# Side-chain changes in a minibinder against a Flavobacterium HEAT repeat protein

Target, a HEAT repeat domain-containing protein: MIEVSEKDWEILHKNFRISREELFPIFPYRANFEELKQLLLESKTDSVFNNRFNAILWRFPISMSDNEFMKLLQFFLVENWHHDHESIIRSFQDWFNQDKENIKYLMQAFSSLPEFYKYDEDLKYPYIRKIIYAIGAQPEPYNFDALETISQSEDEEIKALALHQIEKRKQLGRWEAQKHE

Starting minibinder, 93 residues: GEAEAEAALEEALRRARAALNAIDDGADENEDEVDEEQDEEDMDELDEFAEAILALAPRVSNRRVLLIARSTLNAIRFFRGLKRARREVRRRR

In silico complex, binder last:
Amino acid sequence: MIEVSEKDWEILHKNFRISREELFPIFPYRANFEELKQLLLESKTDSVFNNRFNAILWRFPISMSDNEFMKLLQFFLVENWHHDHESIIRSFQDWFNQDKENIKYLMQAFSSLPEFYKYDEDLKYPYIRKIIYAIGAQPEPYNFDALETISQSEDEEIKALALHQIEKRKQLGRWEAQKHE
Amino acid sequence: GEAEAEAALEEALRRARAALNAIDDGADENEDEVDEEQDEEDMDELDEFAEAILALAPRVSNRRVLLIARSTLNAIRFFRGLKRARREVRRRR
Repeated sequence: MIEVSEKDWEILHKNFRISREELFPIFPYRANFEELKQLLLESKTDSVFNNRFNAILWRFPISMSDNEFMKLLQFFLVENWHHDHESIIRSFQDWFNQDKENIKYLMQAFSSLPEFYKYDEDLKYPYIRKIIYAIGAQPEPYNFDALETISQSEDEEIKALALHQIEKRKQLGRWEAQKHE
Repeated sequence: GEAEAEAALEEALRRARAALNAIDDGADENEDEVDEEQDEEDMDELDEFAEAILALAPRVSNRRVLLIARSTLNAIRFFRGLKRARREVRRRR
């Protein structure tokens, strides 16, 4: 449905620093949930280095609710063909979204790492750590249930990360949830 | 040559990823805080890494190195937007 001109694609790619808010007044496009999802799926055939996925996901102007956007992030978190998983996971860590379903997708990501992360310890463990941080930020009791499962890992580093998050949440609770509830 | 560009890119990526990992750890340790001065320093450093990566990547053909470069650039780009989002979330507390 949305056809983006080559010139406008250059705007998204060329300016590393332009934000969605800065783009909004000068960009003639607004994507709803289905339109943005379609643009993201079409990026699957882009070349590795010049892939447009990142620019579309984080900078393309949108007309959808925050909850719809988080559902979109859930969908792409478990898609293994793009290279934005770290940013998606960080969003789950930082936004304190209330959706009970977030844990399901985070646990799927924990259990089935994209091939890119799986075989390089310098990438694998920092990636797993981000997932565990994001799981800790989810609503109770679902965060604790997931962390307890992870704490049974035979991998001592993964186990330690989960136990640390359990202790952290027992001490701090989930501060953002109190503010919004 | 290409080998020198690849080695330089790998070093830039190693440093960029170390910086990103440190930022992630700090965000977890201090999730209810915003340190604007530290955030600005982090962005300046990450911007330098992004510039180096963008300059070097066209001279490298190693597919795995380019995948790491793309993933790293994506994370740096996201951090700039994340800085604003974190301030918004923290203000609602």

The site had a basic side, where target R90, R129, K130 and K168 met acidic residues of binder helix 1, and hydrophobic patches around target F16, F49, W58 and F116, covered by helices 2 and 3. All structures and binding outcomes were computed, and none was measured experimentally. Each trial modified the working design, the best variant up to that point.

## The loop and helix 3

In trial 1, D32->M left predicted affinity at the starting level. This loop position exchanged packing against target W175 for target F96, apparently an even trade between aromatic partners.

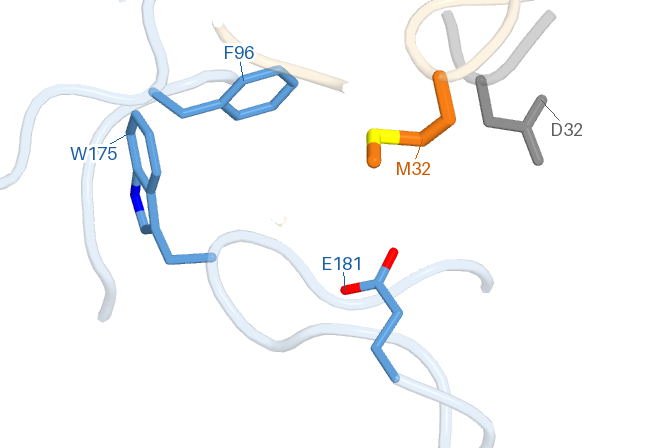
D32->M near target F96 and W175, with the old side chain gray, the new one orange and target residues blue. Dashes in these pictures mark polar contacts in a single prediction; only those that persist from model to model count as bonds in the text.

The L82->K, R92->L variant of trial 2 was predicted to bind about as well as the working design. Lysine added a salt bridge to target D94 but lay near target R90, so attraction and repulsion may have cancelled. Position 92 had no steady contact in either form.

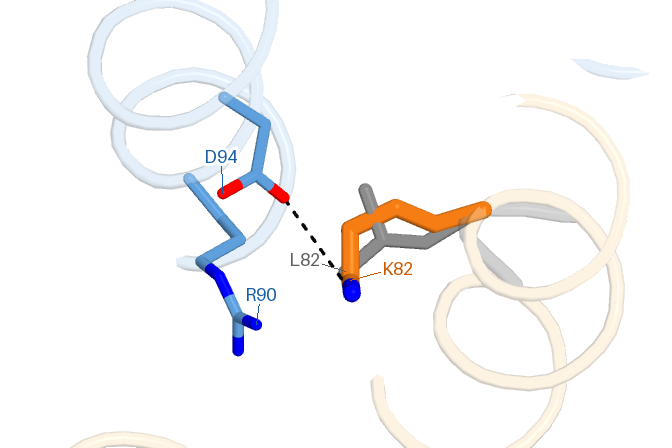
L82->K beside target R90 and D94.

For E31->P, in trial 3, computed binding was essentially unchanged. Proline still touched target F96 but gave up salt bridges to target K168 and R169. Binder D28 picked up the latter, perhaps compensating.

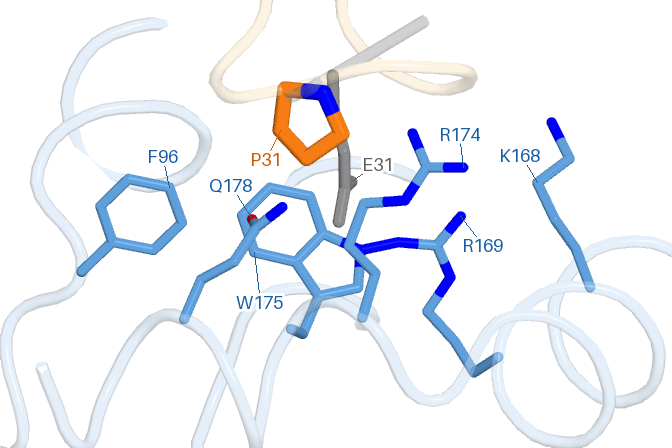
E31->P near target F96, K168 and R169.

Trial 4 evaluated R77->K, and the modelled binder bound about as strongly as before. This conservative change in helix 3 preserved both packing against target F16 and a like charge near target R59.

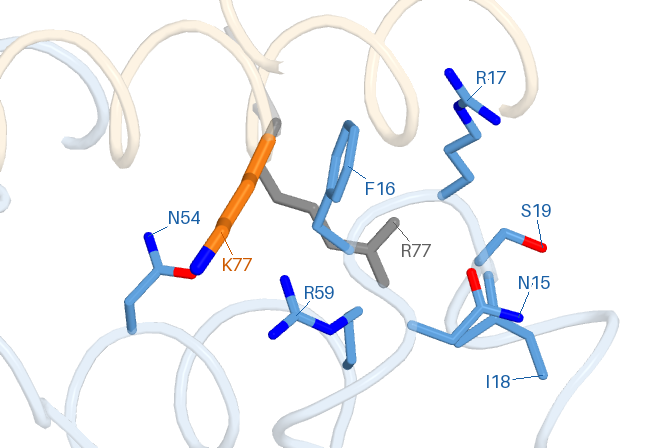
R77->K near target F16 and R59.

The E31->R, R92->E variant of trial 5 looked neither better nor worse in prediction, so the starting sequence remained the working design. Charge reversal broke the salt bridges at position 31, but binder D28 and E29 paired with target R169 and K168, respectively. Position 92 again lacked a steady partner.

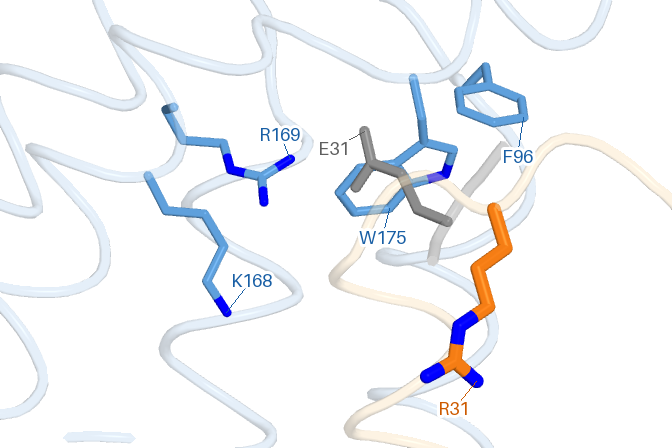
E31->R near target K168, R169 and W175.

## The surface around target E86 and F116

In trial 6, A75->R raised predicted affinity and was carried forward. Alanine, midway along helix 3, had only grazed target E86 and S87. Arginine reached far enough to pack against that glutamate and form a salt bridge, which probably outweighed its proximity to positively charged target K130.

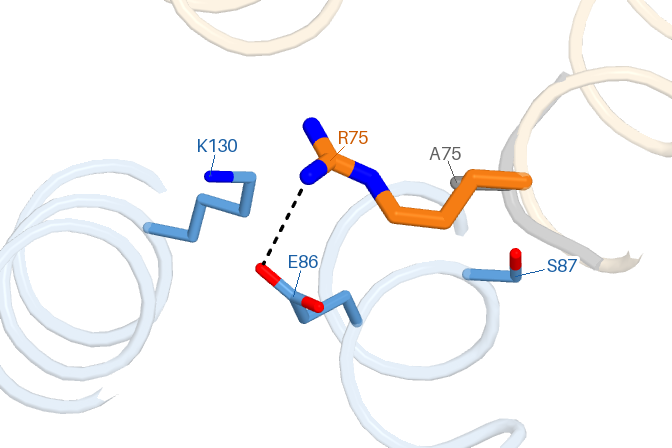
A75->R beside target E86, S87 and K130.

Overall, the R70->M, A85->L variant of trial 7 was expected to bind no differently from the new working design. Methionine lost hydrogen bonds to the backbone of target S47 and V48 and lay against target V48 and F49, while leucine reached target W95. Hydrophobic contact may have offset the polar losses.

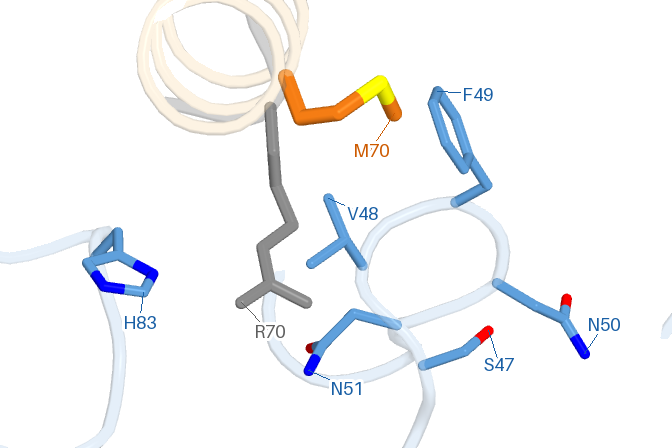
R70->M beside target S47, V48 and F49.

For I68->V with L82->F, in trial 8, predicted binding stayed level. The shorter valine retained target F116 but lost target L123, whereas phenylalanine extended the packing at position 82 from target R90 to D94 as well.

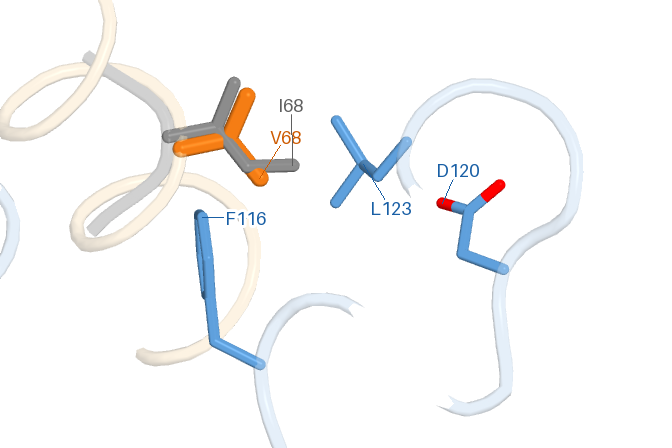
I68->V near target F116 and L123.

Trial 9 evaluated I68->V alone, which also matched the working design in computed strength. Contact with target L123 again disappeared, suggesting that the extra carbon of isoleucine contributed little.

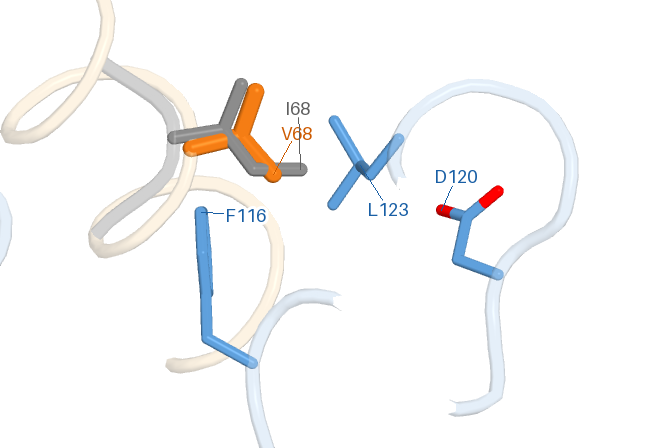
I68->V with target F116, D120 and L123.

The R17->K variant of trial 10 looked like a far worse binder in prediction and was discarded. This helix 1 arginine had formed a salt bridge with target E86; lysine paired instead with target D120 and D122. The binder shifted, its N21 losing target P126 and K130, and its D24 losing the bridge to target R90. Since charge was conserved, the reach and geometry of the guanidinium group probably held the helix in register.

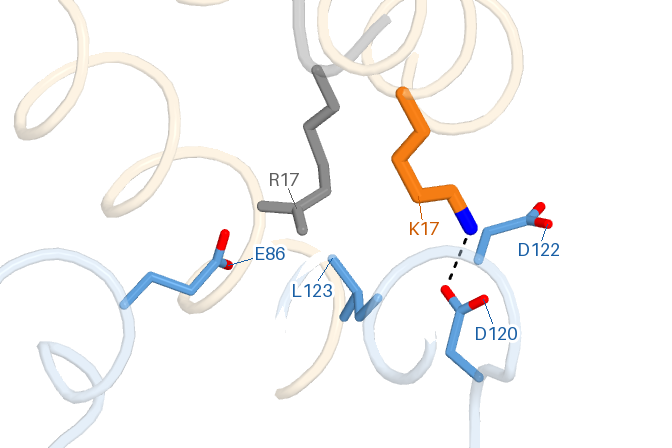
Binder R17->K near target E86, D120 and D122.

## The surface around target F16 and W58, and other helical contacts

In trial 11, R80->P with G81->Y raised predicted affinity, and both were retained. Proline still touched target R17 but removed a positive charge beside it, while tyrosine packed against target W58 where glycine had made no steady contact. Relief of repulsion and added packing were both plausible causes, but neither change was tested alone.

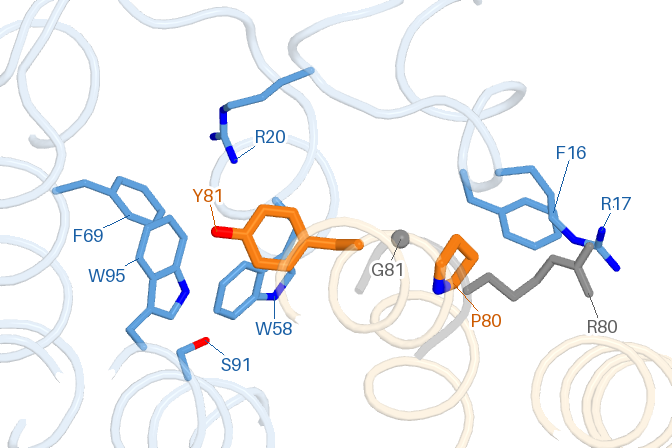
R80->P and G81->Y near target F16, R17 and W58.

All told, the D28->V, R84->F variant of trial 12 was predicted to bind much like the working design. Valine kept target Y133 but forfeited a hydrogen bond to target Q165 and a salt bridge to target K168. Position 84 moved from target S19 to E21 and W95, possibly balancing that loss.

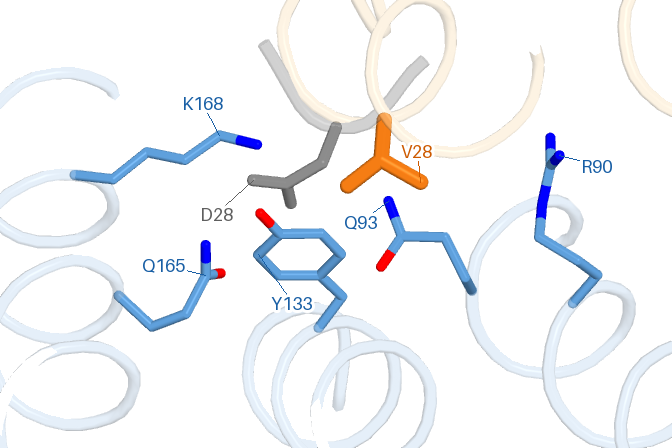
D28->V near target Y133, Q165 and K168.

For Y81->D, in trial 13, modelled binding was about the same, and tyrosine stayed. Aspartate replaced packing against target W58 with a salt bridge to target R59. An aromatic ring thus seemed dispensable here, at least when another interaction took its place.

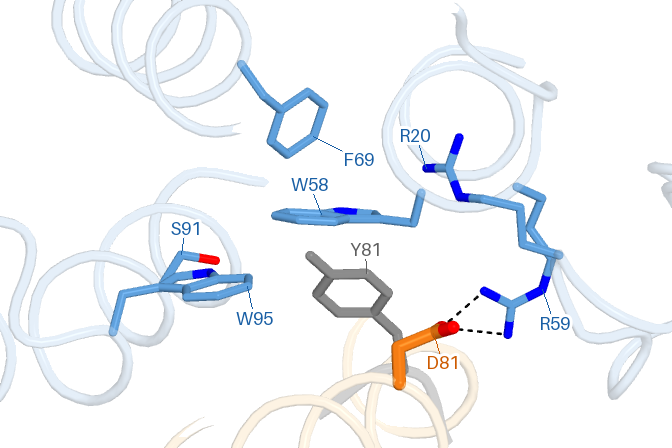
Y81->D beside target W58 and R59.

Trial 14 evaluated M43->E with R70->S, giving a binder expected to hold about as tightly as the working design. In helix 2, glutamate only brushed target R17, against which methionine had packed, so the opposite charges yielded no salt bridge. Serine replaced arginine's packing against target V48 with a hydrogen bond to its backbone and contact with target F49.

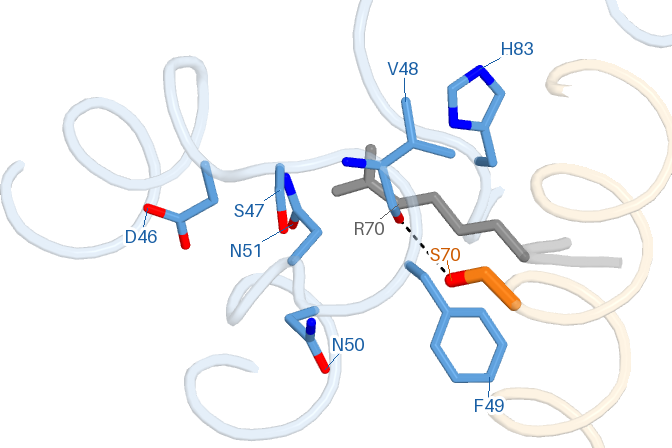
R70->S beside target V48 and F49.

The D47->M, F78->A variant of trial 15 looked like a better binder in prediction and became the working design. Position 47 traded a salt bridge with target R17 for packing against target F16, which binder M43 and L54 now also touched. Alanine kept target W58 but lost target S87 and R90. A fuller hydrophobic cluster along helix 2, reduced crowding under helix 3, or both could have been responsible.

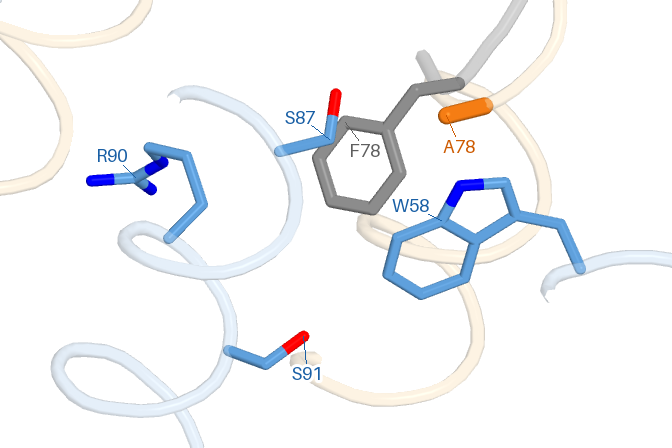
F78->A near target W58, S87 and R90.

In trial 16, L73->V with R77->E kept predicted affinity at baseline and was not retained. Valine lost target F16; glutamate kept it but gave up hydrogen bonds to target H13. Binder D28 gained salt bridges to target R90 and R129 while other helix 1 contacts vanished, and the contacts did not clearly explain the tie.

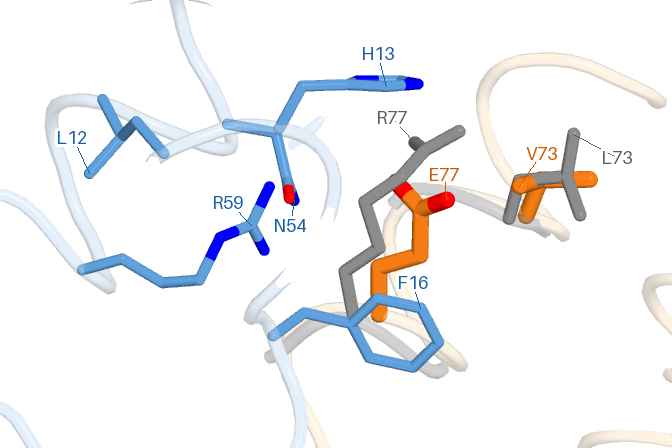
R77->E and L73->V near target H13, F16 and N54.

## What the target wants from a binder

The best design carried D47->M, A75->R, F78->A, R80->P and G81->Y. It was predicted to bind far better than the start, through a confidently modelled interface.

Final sequence: GEAEAEAALEEALRRARAALNAIDDGADENEDEVDEEQDEEDMDELMEFAEAILALAPRVSNRRVLLIARSTLNRIRAFPYLKRARREVRRRR

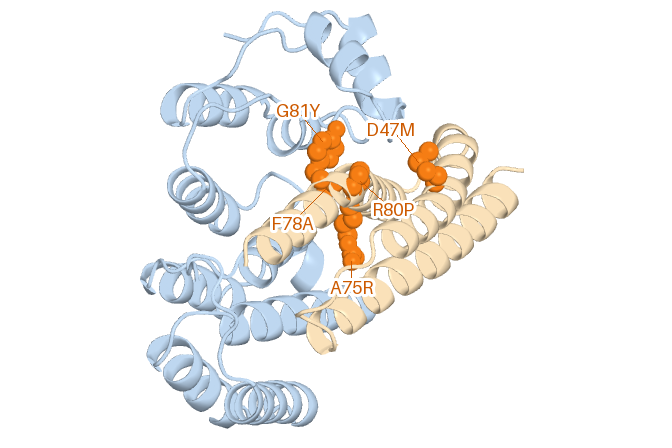
The final complex, with the target pale blue, the binder pale orange and side chains differing from the start as orange spheres.

The predictions favored arginine at binder positions 17 and 75, both paired with target E86. In the best model, acidic binder D24 and D25 met the basic side, L67 and I68 covered target F116, and hydrophobic M43, M47 and L54 gathered around target F16. Methionine at 47 with a small residue at 78 was favored as a pair, as was proline at 80 with tyrosine or aspartate at 81.

Binder positions 31, 32, 70, 77, 82 and 92 tolerated the alternatives tried without predicted gain. The clearest change to avoid was lysine at binder position 17, where positive charge alone did not preserve the modelled pose.